# Point mutations in a minibinder against RghR

The target was the HTH-type transcriptional repressor RghR from Pseudomonadota.

Target sequence: MSDDNQSQIRQSSLPASEDVDSAIGSALRSLREAQSLTARQLAEQSGISAAMISRIENAQVSPSIATMTALTNALDIPLVSLFRETSSERADFTHVRQGEGIVSTRLVGDHIHHYVNLALHRRRDMNFEAHLITVTQQSAAPPSYVEHGVIFMHVLKGSARYNYGKQQMVLEAGDSLSIDAELSHGINELLTDEFVFLSVQAECRR

Starting binder: GIWRLDLKETPEEASFLSVLRQLMAAVDLNGGEPARVEVDTTGFTEEERRAIYRGVDVAIAVVLRFIRRRRRQ

Predicted structure:
Amino acid sequence: MSDDNQSQIRQSSLPASEDVDSAIGSALRSLREAQSLTARQLAEQSGISAAMISRIENAQVSPSIATMTALTNALDIPLVSLFRETSSERADFTHVRQGEGIVSTRLVGDHIHHYVNLALHRRRDMNFEAHLITVTQQSAAPPSYVEHGVIFMHVLKGSARYNYGKQQMVLEAGDSLSIDAELSHGINELLTDEFVFLSVQAECRR
Amino acid sequence: GIWRLDLKETPEEASFLSVLRQLMAAVDLNGGEPARVEVDTTGFTEEERRAIYRGVDVAIAVVLRFIRRRRRQ
Repeated sequence: MSDDNQSQIRQSSLPASEDVDSAIGSALRSLREAQSLTARQLAEQSGISAAMISRIENAQVSPSIATMTALTNALDIPLVSLFRETSSERADFTHVRQGEGIVSTRLVGDHIHHYVNLALHRRRDMNFEAHLITVTQQSAAPPSYVEHGVIFMHVLKGSARYNYGKQQMVLEAGDSLSIDAELSHGINELLTDEFVFLSVQAECRR
Repeated sequence: GIWRLDLKETPEEASFLSVLRQLMAAVDLNGGEPARVEVDTTGFTEEERRAIYRGVDVAIAVVLRFIRRRRRQ
């Protein structure tokens, strides 16, 4: 469900130089012209009408995902090329309402974590991510991680025993933990049926 | 519904593209709003798993921007 309050916040205050439709249209035109194709030639190869291609390129419509797939397949390029690696590099903000995110359930054997994406910013010198993570099942062999950058955790619900290097600690609702992610770390044991925490990770790009 | 990613034919370097295509198909089938994605990386190495998760995170961010903009039109 979309948040209609955004219309009042977003009137005339859209990021100055770009929006998603303009970025996609500009990228499509550049990629098409780089292969010396006219809009009609791309239409023939993609099955998308030349009129629709023109409207997309001029940011007059938002293309469907199926339309973008057909166009990029015809151009023999990755779909991500229409978005750049960090399509949100300029004028980037994200507002995620409660319940609005996509939940990715990540499974490795009996280890199950539920992730909701809250923020993703990719800058030239830094990556920044935030997730809401829910763990409801104790793994027989809890994983340990070595990652990059700094991880900040804030516990919203439940409690768990957590390892960081040779240290072990109990994290409870309301607790925060900040770690250098390059030392081994992870949830060792759930102490409640459910453990919910905010995880924020920042790392230098290489 | 729940959309289960098919990972068995995905080369490491192309995993982002495969994930994005599958999410896009899920969006089209679900009227432009996928609710949940299941990512089973059992049997993958830790390095492969991290690459898949990075691809999933980026693909979700891209898809959510499209969903929000299409709803306003």

Every structure, gain, loss and tie described here was a computational estimate, not a measurement.

## 1. F66L

Phe66, in the binder's second helix, rested against target Phe83. Swapping in leucine left predicted binding about equal to that of the start. The binder shifted, and Leu66 had no consistent partner, which suggested that this aromatic pairing was dispensable. The mutation was not kept.

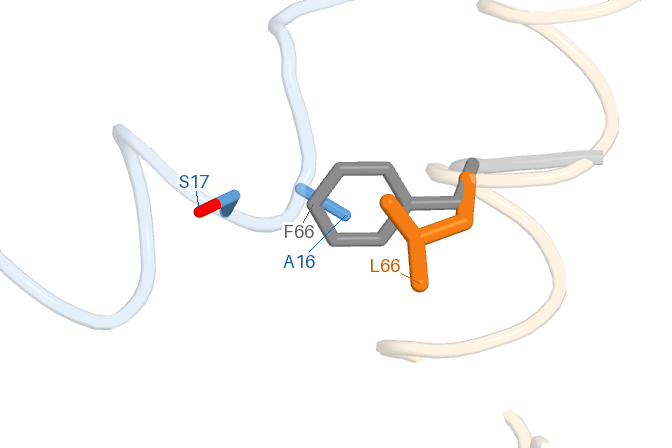
F66L, with the old side chain in gray, the new one in orange, and target Ala16 and Ser17 in blue. The close-ups each come from a single predicted structure, whose polar contacts are dashed; the description keeps to bonds found in a majority of the models.

## 2. E33D

Binder Glu33 sat in a loop and made no lasting contact with the target. According to the prediction, shortening it to aspartate made the binder far worse at holding RghR. The mutant could not be placed reliably, and the contacts did not explain the loss.

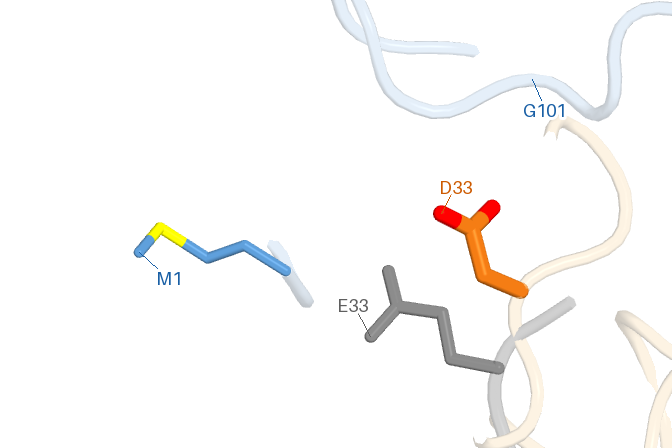
E33D, laid onto the earlier pose, with target Met1 and Gly101.

## 3. Y53L

Tyr53, in the binder's second helix, lay against target Arg106. With leucine there, predicted affinity came back about flat. Leu53 still met Arg106, and in a shifted pose binder Val37 reached target Ile102. An aliphatic side chain apparently could stand in for the ring, but the starting design remained the best so far.

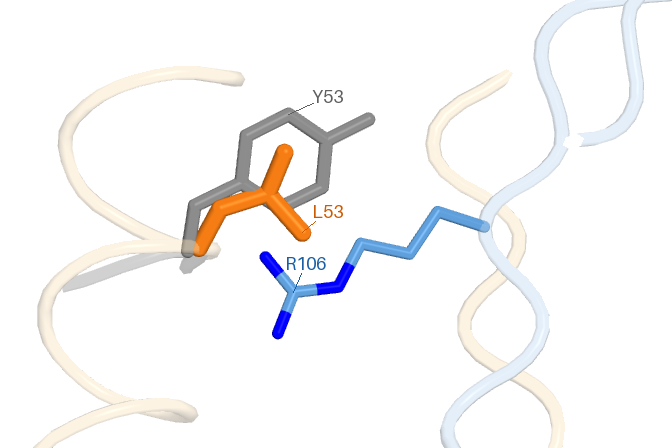
Y53L beside target Arg106.

## 4. V39W

Val39, on the binder's second strand, made backbone-to-backbone hydrogen bonds with target Thr105 and Leu107. Putting tryptophan there gave a far weaker predicted binder, with no trustworthy binding mode. Strand pairing uses the main chain, but the side chains still have to fit, and the bulky indole probably crowded the paired strands or the binder's own core.

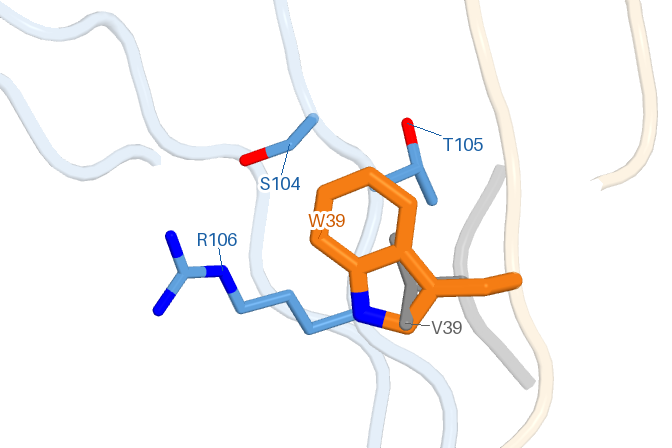
V39W, laid onto the earlier pose, with target Ser104, Thr105 and Arg106.

## 5. M24E

Met24, in the binder's first helix, touched target Ile65. Glutamate was predicted to make the binder worse at holding the target. No dependable complex emerged. A likely reason was the cost of stripping water from a carboxylate to set it against a hydrophobic side chain.

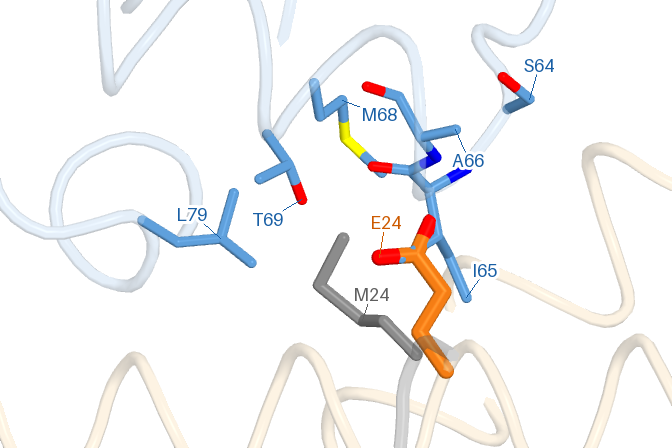
M24E, laid onto the earlier pose, with target residues including Ile65, Met68 and Leu79.

## 6. D57P

Asp57, in the binder's second helix, formed a salt bridge with target Arg106 and hydrogen bonds with target Asn117 and His131, while sitting near the like charge of target Glu129. With proline, computed affinity went sharply down, and the binder's placement became uncertain. Proline cannot make those side-chain interactions and also lacks the amide hydrogen that a helix needs, so either defect could have contributed.

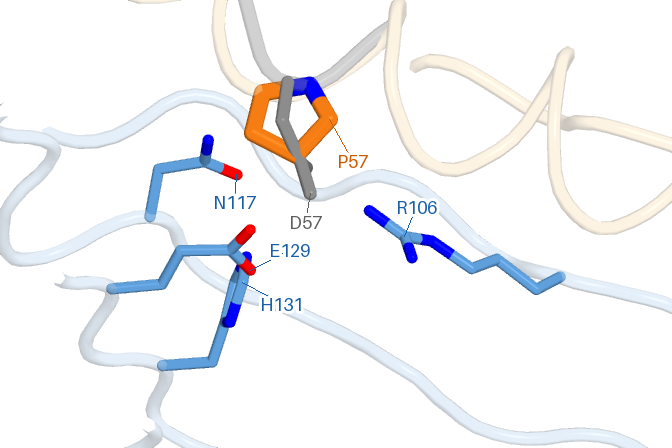
D57P, laid onto the earlier pose, with target Arg106, Asn117, Glu129 and His131.

## 7. D57S

The next mutant replaced the same aspartate, the partner of target Arg106, Asn117 and His131, with serine. The swap left a weaker predicted binder, again without a reliable pose. Serine keeps the backbone amide hydrogen, so the side chain itself seemed to matter: a short hydroxyl group may not have spanned this polar cluster.

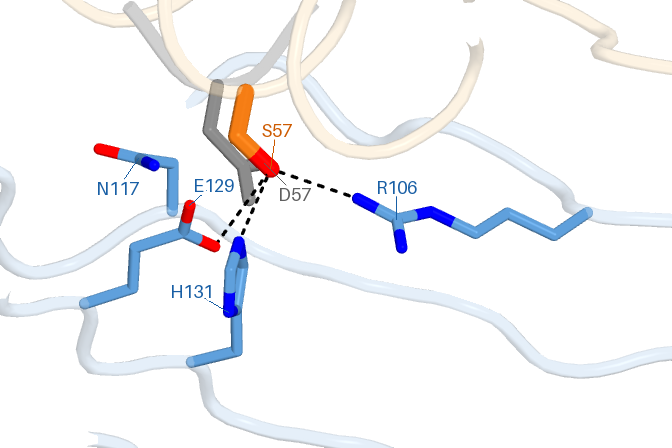
D57S with target Arg106, Asn117, Glu129 and His131.

## 8. R36V

Arg36, on the binder's second strand, only grazed target Val103. According to the prediction, valine made the binder little better or worse at holding the target. Val36 settled against Val103 as the pose moved. Valine generally suits strands, but the added contact brought no clear benefit, and the mutation was dropped.

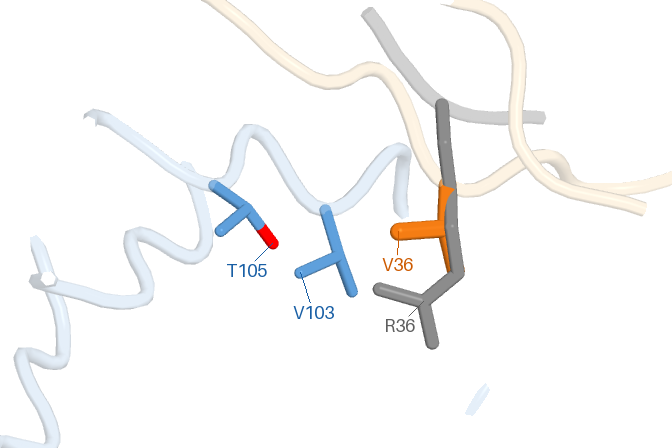
R36V with target Val103 and Thr105.

## 9. D57N

This mutant exchanged binder Asp57, which was salt-bridged to target Arg106 and close to target Glu129, for its neutral amide. Predicted affinity stayed roughly level. In a shifted pose, Asn57 hydrogen-bonded to Arg106 and Glu129 instead of target Asn117 and His131, and binder Leu64 picked up target Gly101.

Relief of the charge repulsion may have offset the lost salt bridge. Alongside proline and serine, this pointed to a need for a polar group of about aspartate's size, charged or not. Asp57 stayed.

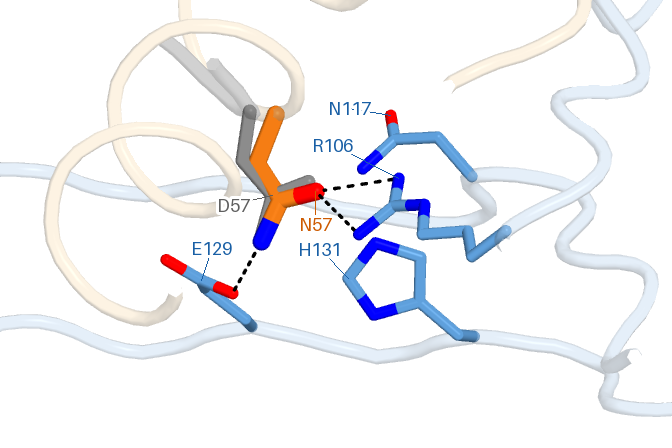
D57N with target Arg106, Asn117, Glu129 and His131.

## 10. A35P

Ala35, in the loop leading into the binder's second strand, hydrogen-bonded through its backbone to that of target Val103. Swapping in proline produced a stronger predicted binder. The pose shifted, and Pro35 lay against target Ile102 without the old backbone bond. The ring plausibly supplied hydrophobic surface while stiffening the entry to the strand. This became the best design so far, and A35P was carried forward.

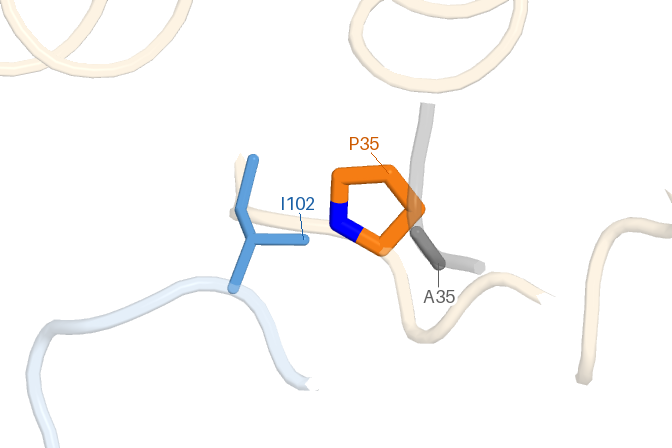
A35P beside target Ile102.

## 11. P34A

With Pro35 in place, the neighbouring binder Pro34 only brushed target Glu100 and Ile102. Alanine was predicted to make the binder far worse at holding the target. Ala34 did contact Ile102, and binder Val58 reached target Val80, but in the altered pose binder Asp57 and Ile60 both lost target Asn117. Pro34 probably mattered more for shaping the loop than for its own contacts, and it was retained.

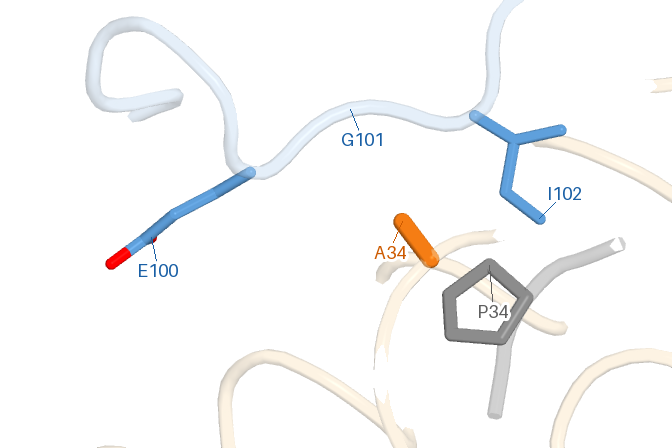
P34A with target Glu100, Gly101 and Ile102.

## 12. L64K

Leu64, in the binder's second helix, covered target Gly101 and Ile102. With lysine, predicted affinity fell far below that of the best design so far. Lys64 still touched Ile102 and hydrogen-bonded to the backbone of target Asn117, but the binder moved, and its Asp57 and Ile60 again parted from Asn117. The new bond apparently could not repay that loss and the cost of a charge at a nonpolar patch.

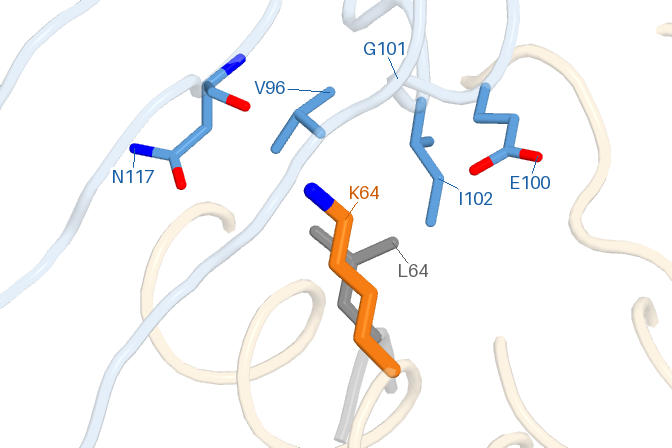
L64K with target Val96, Glu100, Gly101, Ile102 and Asn117.

## 13. E38I

Glu38, on the binder's second strand, leaned on target Leu107. Introducing isoleucine left the binder stronger in the prediction. Ile38 kept the same partner, and binder Val58 gained contact with target Arg122. A hydrophobic, beta-branched residue likely suited both the neighbouring leucine and the strand conformation better than glutamate had. E38I joined A35P in the best design so far.

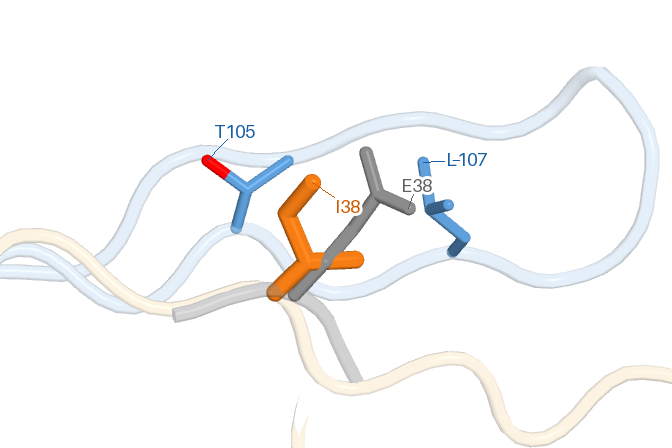
E38I with target Thr105 and Leu107.

## 14. R68Q

Arg68, late in the binder's second helix, made only glancing contact with target Thr94 and His95 at this stage. According to the prediction, glutamine left the binder's hold about the same. Gln68 hydrogen-bonded to the His95 backbone. As the pose shifted, binder Thr42 settled against target Gly109, while binder Arg21 lost its hydrogen bond to target Ser62. These changes may have cancelled out, and Arg68 stayed.

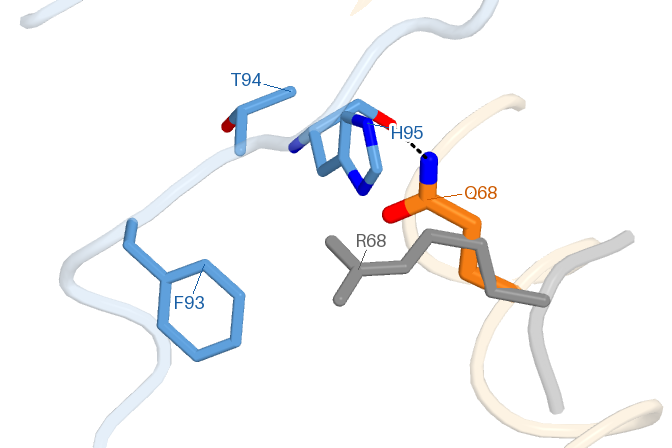
R68Q with target Phe93, Thr94 and His95.

## 15. V58S

Val58, in the binder's second helix, sat against target Leu120 and Arg122. With serine, computed affinity went up, and the mutation was kept. Ser58 hydrogen-bonded to Arg122 and touched target Val80, so a small hydroxyl group may have suited this partly polar spot.

The gain could also have come from elsewhere. Binder Phe16 reached target Leu79, binder Arg54 made a backbone hydrogen bond to target Arg122, and binder Arg68 formed a salt bridge with target Glu100. Meanwhile, binder Leu20, Arg21 and Pro34 lost contacts with target Val20, Ser62 and Glu100, respectively.

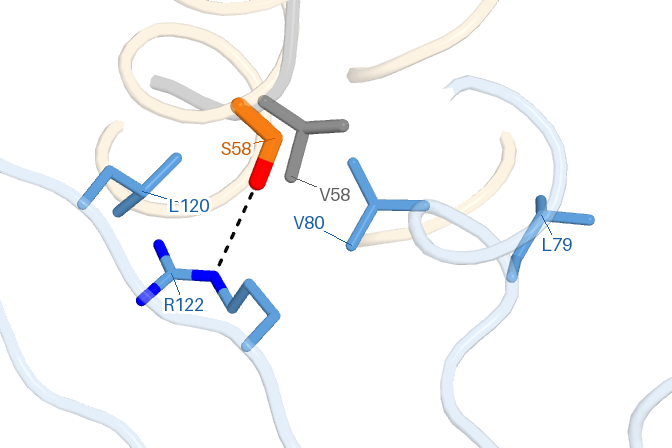
V58S with target Leu79, Val80, Leu120 and Arg122.

## The final design and what the target wanted

The best design overall carried A35P, E38I and V58S. It was predicted to bind far better than the start, with a confidently modelled interface.

Final binder: GIWRLDLKETPEEASFLSVLRQLMAAVDLNGGEPPRVIVDTTGFTEEERRAIYRGVDSAIAVVLRFIRRRRRQ

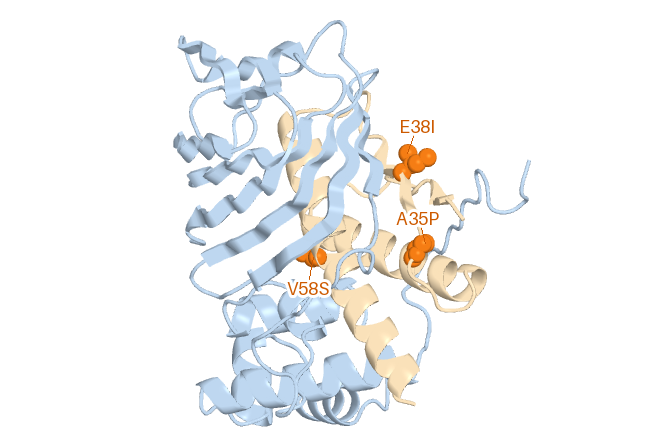
The final complex, with the target in pale blue, the binder in pale orange, and the side chains changed by A35P, E38I and V58S as orange spheres.

The predictions favored a binder strand, running through Val37 and Val39 into Thr41, that paired its backbone with target Val103, Thr105 and Leu107. They preferred prolines at 34 and 35 leading into it, isoleucine at 38 against Leu107, and compact valine over tryptophan at 39.

On the helices, the favored design set nonpolar side chains against nonpolar patches. Binder Phe16, Leu17, Leu20 and Val62 covered the target surface around Ile65, Leu79 and Phe83, while binder Ile60 and Leu64 covered target Ile102. Polar residues were preferred where they had partners: aspartate or asparagine at 57 facing target Arg106, and serine at 58 facing target Arg122. Binder positions 36, 53, 66 and 68 each tolerated the substitution tried.

In the binder, the predictions argued against glutamate at 24, lysine at 64, great bulk at 39, and proline or serine at 57. They also warned against treating loop residues with little target contact as free to change, since E33D and P34A both brought large predicted losses.